The target is a cytoplasmic protein, and the sequence used here may be only one domain of it. The binder is a minibinder of 90 residues, built largely from strands. The effects described here, like the structures behind them, are computed by a model rather than measured, so they are likely but unverified.

Target sequence: MDLDPVVTNPDAYRVIFENDRVRVLEYRDQPGHRTQPHQHPDSVMYTLSSFRRKLGVGGREVEVELQAGEARWLDAQEHYGENIGDSPTHTIFVELKEPAPGAAPGAAPAGGQPLGPSA

Starting binder sequence: GEEEEEENLFKVKIYVEREEEDDDGKEKYNLTFEIYIGGEFVARLTLTKVDPDYIKKSAEEPYSSDDDVYVTYKDDDYDDVIELVVNLSR

Folding the sequences together gives this model.
Amino acid sequence: MDLDPVVTNPDAYRVIFENDRVRVLEYRDQPGHRTQPHQHPDSVMYTLSSFRRKLGVGGREVEVELQAGEARWLDAQEHYGENIGDSPTHTIFVELKEPAPGAAPGAAPAGGQPLGPSA
Amino acid sequence: GEEEEEENLFKVKIYVEREEEDDDGKEKYNLTFEIYIGGEFVARLTLTKVDPDYIKKSAEEPYSSDDDVYVTYKDDDYDDVIELVVNLSR
Repeated sequence: MDLDPVVTNPDAYRVIFENDRVRVLEYRDQPGHRTQPHQHPDSVMYTLSSFRRKLGVGGREVEVELQAGEARWLDAQEHYGENIGDSPTHTIFVELKEPAPGAAPGAAPAGGQPLGPSA
Repeated sequence: GEEEEEENLFKVKIYVEREEEDDDGKEKYNLTFEIYIGGEFVARLTLTKVDPDYIKKSAEEPYSSDDDVYVTYKDDDYDDVIELVVNLSR
């Protein structure tokens, strides 16, 4: 029911800032760590370490490799993740709490479920 | 009529500032996030004493995964500004 990352994975996600418009999470893990499934809202990722991860949902998996200092958009999605690299994951998420003006609230995305940050 | 494109934008600006120093001879960094929704400033936060691994090594040119997401990197001698802009109206 509650798929909030800070509820499902309290050892990995911390809230470091929050107001009524945004919430900012800090994520940390070590090689081999696998999360419980959780739901991200639309958010900006900023990487504080280089990492290689596997993300999965519904039998689909993708590998994501990013370098420190990258900013990426993450469409709202549910997934689990696993650190399959040699180094810790350290990432900041800037979560958007309100939909964009003019966006259709609750509209399902066209196509398949998004998995991973925008390429 | 002029749907000011800005009204549909989510923008995150990240300022990377080098501390010149000298605790234990290692450089440290401050990262300041400034966040805008629809052109309105909504939040600012700073992470201090960040390790050098946070030094941006991004491509020298803008990165974009599609027309709705655009990342630019502004390079100078000491500090970088990273700006991610998302058009939420698609």

The site on the target is mostly a sheet surface with loops around its edge. Its strands present a broad greasy area that includes Phe17, Val22, Val24, Val44, Trp73, Ile92, Val94 and Leu96, with Tyr46 adding an aromatic ring that also carries a polar group. Charged residues such as Arg21, Asp42, Arg72 and Glu98 lie among or beside these. The loops contribute smaller or more polar surfaces, among them Leu48, Ser49, Gln67, Ala68 and the stretch from Pro99 to Pro101. In the starting model, the binder covers the greasy area mainly with hydrophobic side chains from its own strands. Each variant below changes the best design so far, and an edit is kept only if the variant is predicted to be better.

### Glu40 to Tyr

The first edit is Glu40 to Tyr, on the binder's third strand. In the starting design, Glu40 forms a salt bridge with the target's Arg21, a natural pairing of opposite charges. The edit leaves the binder an equally good binder, by prediction, and the starting design remains the best so far. Tyr40 makes no steady contact with the target. Tyrosine has no negative charge to offer Arg21, so the loss of the salt bridge is expected; that it costs nothing overall suggests the pairing adds little here.

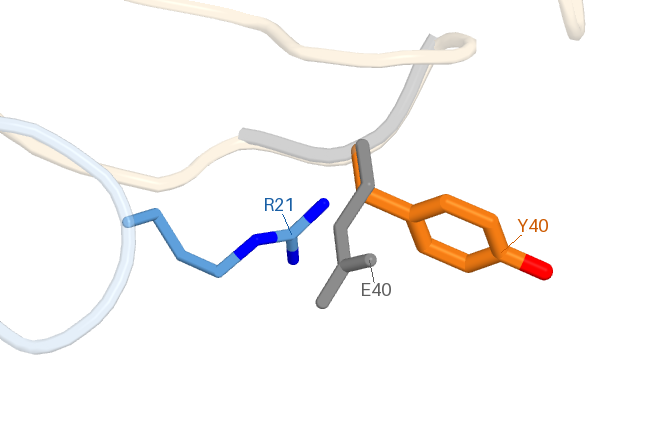
Glu40 to Tyr on the binder, with the old side chain in gray, the new one in orange and the target's Arg21 in blue. The close-ups each come from a single predicted structure, whose polar contacts are dashed; a bond that most other predictions lack is treated as absent in the text.

### Tyr73 to Ser

Tyr73 lies on the binder's fourth strand, where it only grazes the target's Gly69, Glu70 and Ala71. The edit replaces this large aromatic side chain with the small, polar one of serine. Here Tyr73 to Ser keeps predicted binding steady, and the best design so far is unchanged. Ser73 reaches no target residue steadily. The likely reason is that the tyrosine's marginal contact contributes little, so there is little to lose.

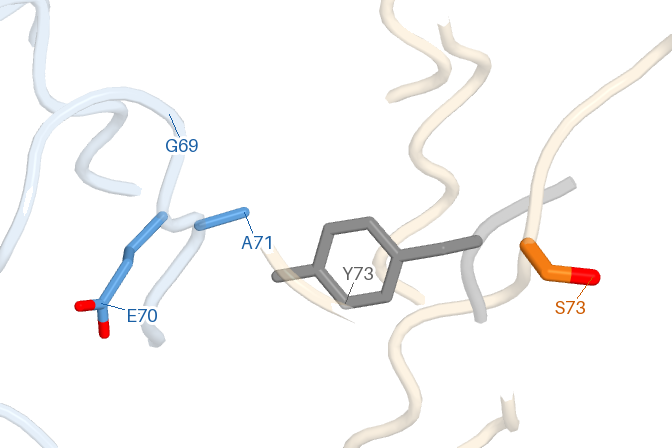
Tyr73 to Ser on the binder, shown with Gly69, Glu70 and Ala71 of the target.

### Ser65 to Asp

Ser65, in a binder loop, rests against the target's Ala119. Tried here is Ser65 to Asp, which adds a negative charge; binding to the target holds steady, per model, and the starting design stays in place. The contact with Ala119 disappears and Asp65 finds no steady replacement. A small uncharged residue such as alanine offers a carboxylate no charge partner, which may explain the lost contact, while the unchanged prediction suggests that this edge of the interface matters little.

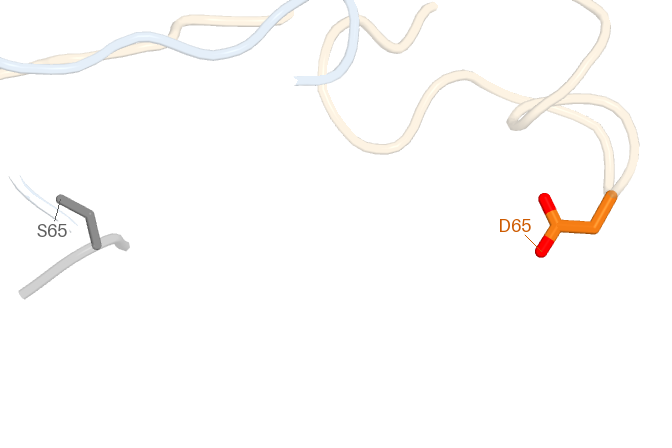
Ser65 to Asp, with the old binder laid onto the new pose; no target residue is close enough to be drawn.

### Leu45 to Ile

Leu45 sits on the binder's third strand and packs against Ile16, Phe17 and Val24 of the target, a wholly hydrophobic patch. The edit swaps it for isoleucine, which is equally greasy but branched differently. Given Leu45 to Ile, the variant is expected to equal the best design so far in binding the target, and it is not carried forward. Ile45 keeps Phe17 and Val24 but no longer packs on Ile16. The preserved hydrophobic character probably accounts for the tolerance.

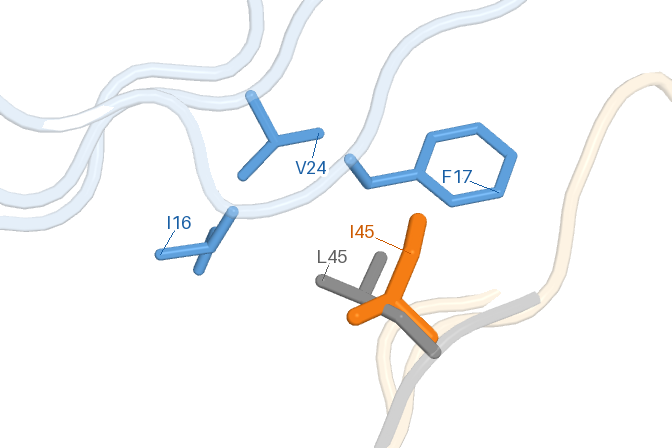
Leu45 to Ile on the binder, beside Ile16, Phe17 and Val24 of the target.

### Phe10 to Leu

Phe10, on the binder's first strand, packs against the target's Val44, Trp73 and Leu96. Leucine is smaller and lacks the aromatic ring. The short version for Phe10 to Leu: likely no change, so phenylalanine remains in the best design so far. Leu10 still packs on Trp73 and Leu96 but gives up Val44. Elsewhere, the binder's Tyr63 gains a hydrogen bond to the backbone of Ala71, while Ile37 loses its contact with Leu96 and Leu88 its contact with Ala100. A greasy side chain of moderate size appears to be enough at this position, though the shifts elsewhere blur the comparison.

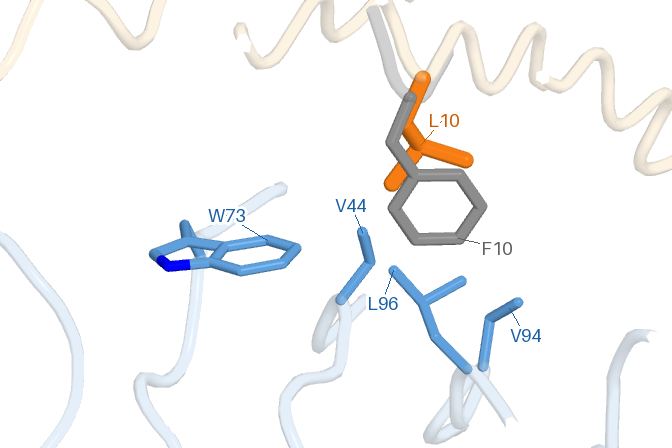
Phe10 to Leu on the binder, with Val44, Trp73, Val94 and Leu96 of the target.

### Asp53 to Arg

Asp53 belongs to a binder loop and has only a marginal contact with the target's Ala68. The edit to arginine reverses its charge and makes the side chain much longer. Asp53 to Arg leaves the binder an equally good binder, according to the model, and the starting design is still the best so far. Arg53 also touches Ala68 only lightly. With no charged target residue in contact before or after, the reversal of charge likely has little to act on.

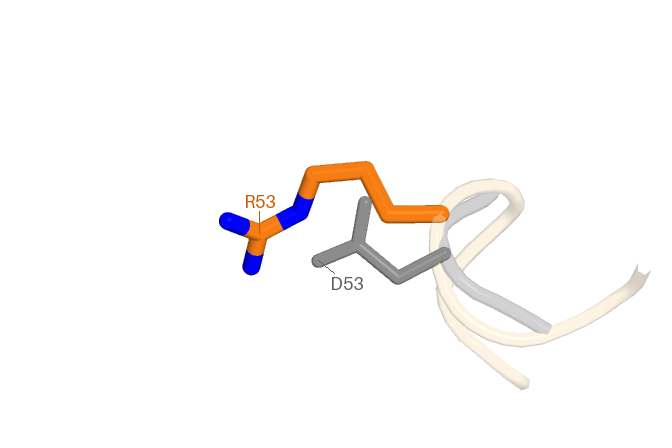
Asp53 to Arg on the binder; no target residue is close enough to be drawn.

### Phe10 to His

This edit returns to Phe10, which in the best design so far still packs on Val44, Trp73 and Leu96 of the target. Histidine keeps a ring but makes it smaller and polar. Here Phe10 to His lowers predicted binding by a large margin, and the edit is dropped. The model no longer settles on a trustworthy placement for the binder, so no contacts can be read for His10. Since leucine is tolerated at the same position, the likely problem is polarity set against a hydrophobic surface rather than the loss of phenylalanine itself.

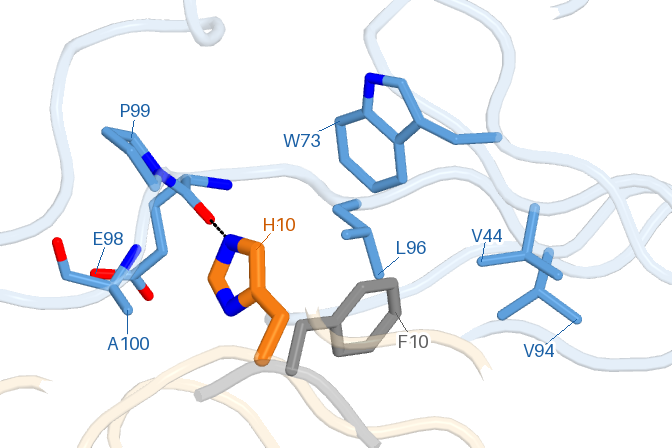
Phe10 to His on the binder, with Val44, Trp73, Val94, Leu96, Glu98, Pro99 and Ala100 of the target.

### Leu88 to Arg

Leu88 lies in a loop near the binder's C-terminal end and packs on the target's Trp73, Leu96 and Ala100. The edit exchanges this hydrophobic side chain for a long, positively charged one. Tried here, Leu88 to Arg makes a plain difference: binding to the target rises, per model, and the variant becomes the best design so far. Arg88 gives up Trp73 but keeps Leu96 and Ala100, forms a salt bridge with Asp42, and hydrogen-bonds through its side chain to the backbone of Glu98. The binder's Ile37 also gains a contact with Glu98. The likely advantage is that arginine pairs with the negative charge of Asp42 while retaining some packing.

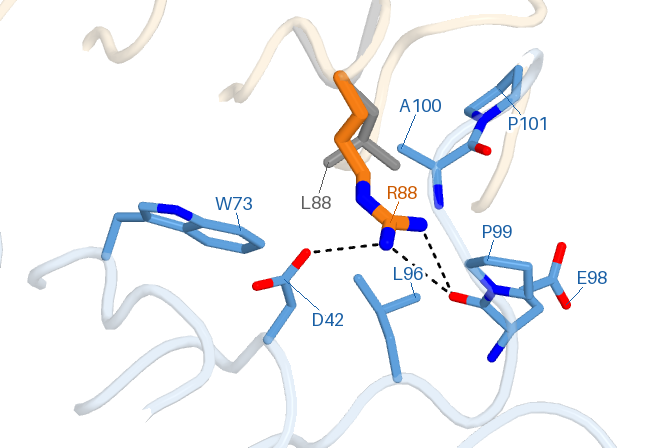
Leu88 to Arg on the binder, with Asp42, Trp73, Leu96, Glu98, Pro99, Ala100 and Pro101 of the target.

### Arg88 to Ile

The next edit acts on the newly adopted Arg88, with its salt bridge to Asp42, its packing on Leu96 and Ala100, and its hydrogen bond to the backbone of Glu98. Isoleucine makes the position hydrophobic again. Given Arg88 to Ile, the variant is expected to fall plainly short of the best design so far in binding the target, and arginine is retained. Ile88 packs only on Ala100 and Pro101. An uncharged, nonpolar side chain can replace neither the salt bridge nor the hydrogen bond, which probably explains the drop and agrees with the lower standing of leucine here.

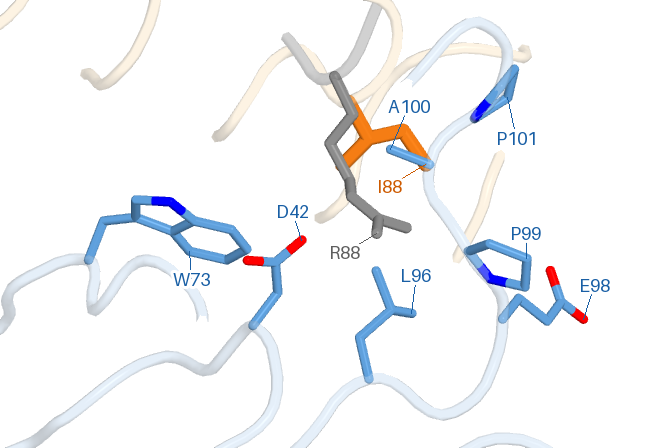
Arg88 to Ile on the binder, with Asp42, Trp73, Leu96, Glu98, Pro99, Ala100 and Pro101 of the target.

### Ile37 to Leu

Ile37, on the binder's second strand, now packs on three target residues: Arg21, Leu96 and Glu98. Leucine has the same number of atoms and the same greasy character, but a different branching pattern. The short version for Ile37 to Leu: likely worse binding, by a plain margin, so isoleucine stays. Leu37 keeps Arg21 and Leu96 but loses Glu98. Because size and polarity hardly change, the difference in side-chain shape is the most likely cause.

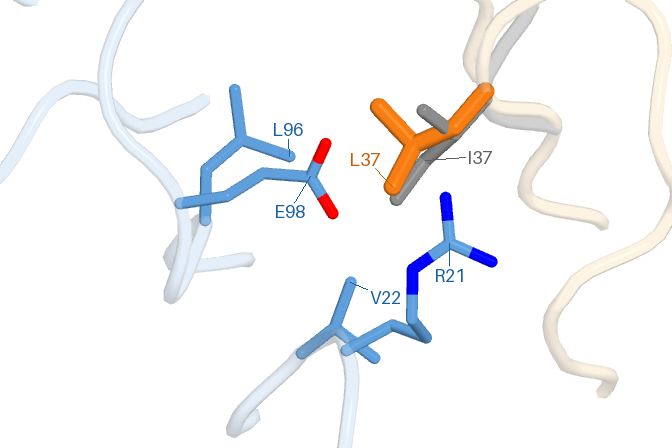
Ile37 to Leu on the binder, with Arg21, Val22, Leu96 and Glu98 of the target.

### Phe33 to Met

Phe33 is also on the second strand, packing against the target's Tyr46 and Ile92. Methionine is hydrophobic too, but flexible and without a ring. Phe33 to Met leaves the binder a weaker binder, in the model's plain judgment, and the best design so far keeps its phenylalanine. Met33 holds on to Ile92 and picks up Val94, but it no longer packs on Tyr46. Losing an aromatic partner for Tyr46 may outweigh the contact gained.

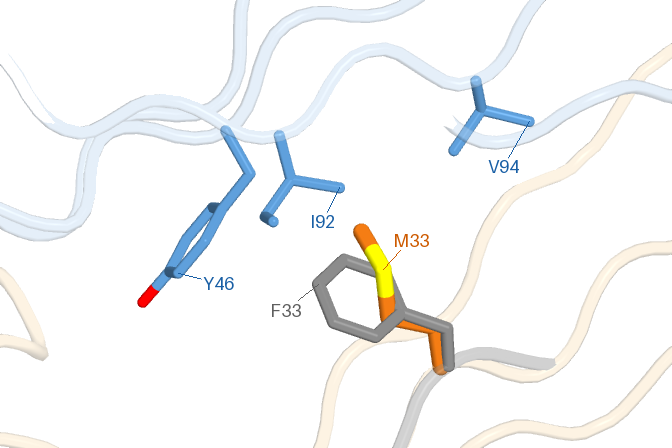
Phe33 to Met on the binder, with Tyr46, Ile92 and Val94 of the target.

### Pro52 to His

Pro52 is in a binder loop and makes no steady contact with the target. Histidine brings a ring that is both aromatic and polar. Here Pro52 to His raises predicted binding plainly, and the variant, which also carries Arg88, becomes the best design so far. His52 packs on Tyr46, Leu48 and Ala68, and its side chain hydrogen-bonds to Tyr46 and to the backbone of Leu48.

The neighboring loop engages as well. Asp53 forms a backbone-to-backbone hydrogen bond with Leu48, Ile55 packs on Gln67, and the side chain of Lys57 hydrogen-bonds to the backbone of Ala68. In exchange, Leu31 loses its contact with Tyr46. Histidine can both pack and hydrogen-bond, whereas proline's side chain can only pack, and this probably underlies the gain.

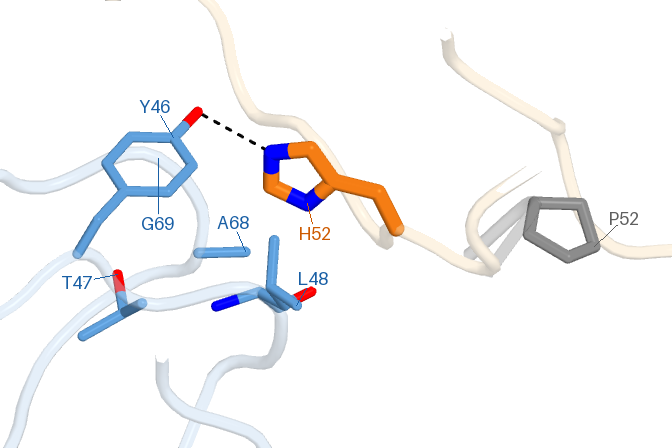
Pro52 to His, with the old binder laid onto the new pose and Tyr46, Thr47, Leu48, Ala68 and Gly69 of the target drawn.

### Ser64 to Asn

Ser64 sits in a binder loop without any steady target contact. Asparagine is somewhat larger and still polar. Tried here, Ser64 to Asn has little effect; binding to the target holds steady, per model, and the edit is not adopted. Asn64 only brushes Ala119. A polar side chain gains little from so slight a contact with a small nonpolar residue, which fits the flat result.

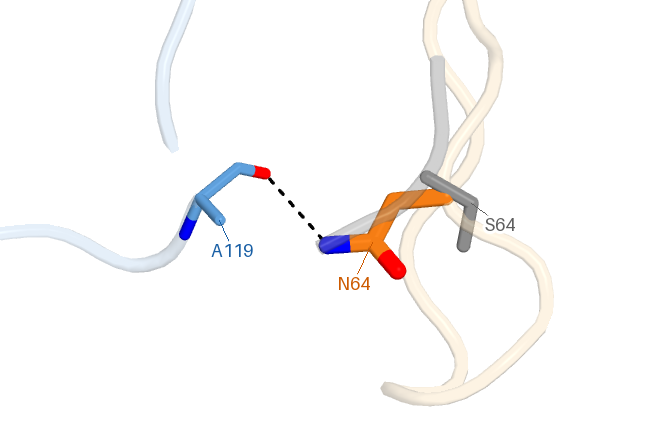
Ser64 to Asn on the binder, near Ala119 of the target.

### Asp51 to Glu

Asp51, at the binder's third strand, lies at the margin of contact with the target's Leu48 and His90. Glutamate keeps the negative charge on a slightly longer side chain. Given Asp51 to Glu, the variant is expected to equal the best design so far in binding the target, and aspartate stays. Glu51 remains marginally in touch with His90 but not with Leu48. The conserved charge and the weak contacts on both sides make a small effect unsurprising.

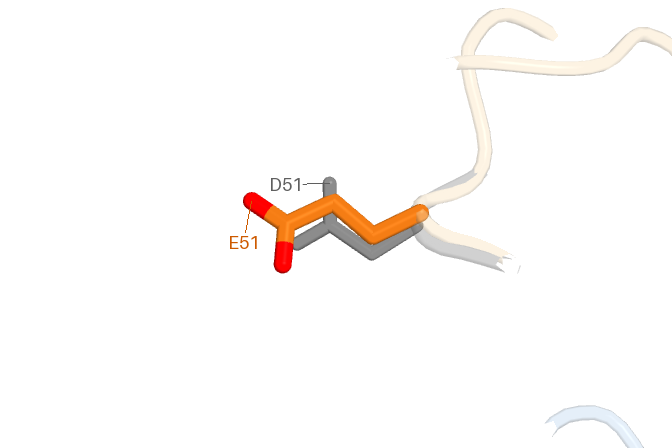
Asp51 to Glu on the binder; no target residue is close enough to be drawn.

### Phe33 to Asp

Phe33 is edited again, this time to a short, negatively charged residue. Before the change it packs on Tyr46 and Ile92 of the target. The short version for Phe33 to Asp: likely much worse binding, and phenylalanine is kept. Asp33 has only a slight contact with Tyr46, none with Ile92, and the binder as a whole adopts a different pose. A charge placed against a largely hydrophobic surface is the probable cause, and the larger loss than with methionine fits that view.

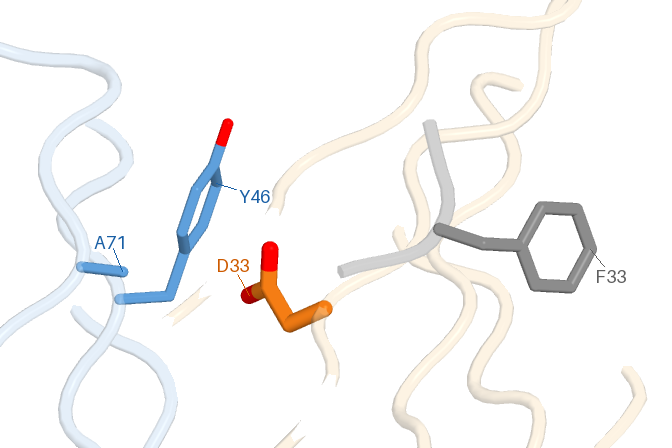
Phe33 to Asp, with the old binder laid onto the new pose and Tyr46 and Ala71 of the target drawn.

### Glu7 to Tyr

Glu7 is in a loop near the binder's N-terminus, where it makes only fleeting contact with the target's Pro101. The edit replaces its charge with a bulky aromatic ring. Glu7 to Tyr leaves the binder a plainly weaker binder, by prediction, and it is not carried forward. Tyr7 itself has no steady target contact. The visible losses are elsewhere: Ile37 no longer packs on Glu98, and Arg88 loses both its salt bridge with Asp42 and its packing on Leu96. Those losses fit the weaker prediction, but the contacts do not show how Tyr7 brings them about.

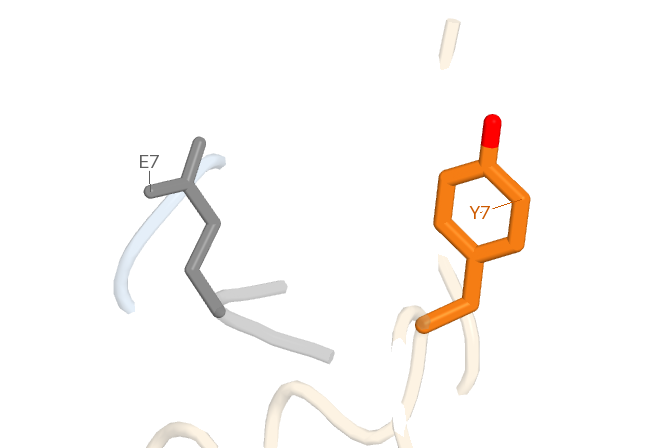
Glu7 to Tyr, with the old binder laid onto the new pose; no target residue is close enough to be drawn.

### What this target wants from a binder

The overall best design is the one carrying Leu88 to Arg and Pro52 to His, and it is predicted to bind far better than the starting design.

Final binder sequence: GEEEEEENLFKVKIYVEREEEDDDGKEKYNLTFEIYIGGEFVARLTLTKVDHDYIKKSAEEPYSSDDDVYVTYKDDDYDDVIELVVNRSR

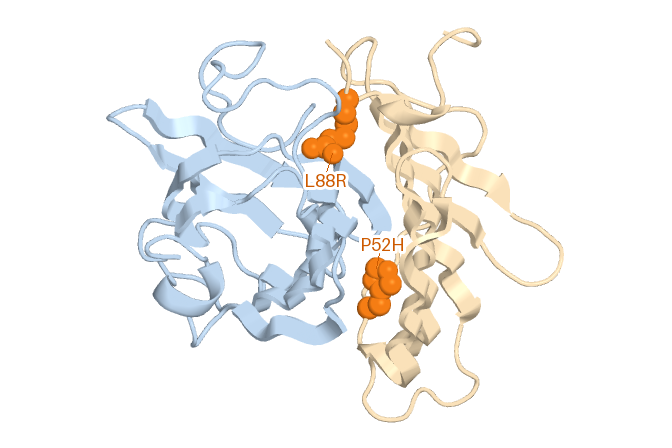
The whole final complex, with the target in pale blue, the binder in pale orange, and the side chains that differ from the start, Arg88 and His52, as orange spheres.

The predictions favor a hydrophobic center with selective polar contacts around it. Position 10 wants a greasy side chain against Trp73 and Leu96: phenylalanine and leucine serve equally, while histidine is strongly disfavored. Position 33 favors phenylalanine against Tyr46 and Ile92, with methionine weaker and aspartate far weaker. Position 37 favors isoleucine over leucine. Other hydrophobic strand residues, such as Val12, Ile35, Leu84 and Val86, also line this center in the model, but their importance is untested.

At the rim, position 88 favors a long, positive side chain that reaches Asp42 and the backbone of Glu98; leucine and isoleucine both fare worse. Position 52 favors histidine over proline, next to Tyr46 and Leu48, though the accompanying loop contacts may share in the benefit.

Not every contact deserves protection. Position 45 accepts either leucine or isoleucine, and the single substitutions tried at positions 40, 51, 53, 64, 65 and 73 change little, even where a salt bridge is lost. The predictions advise against polar or charged side chains at positions 10 and 33, and against tyrosine at position 7, where the harm appears through contacts lost elsewhere.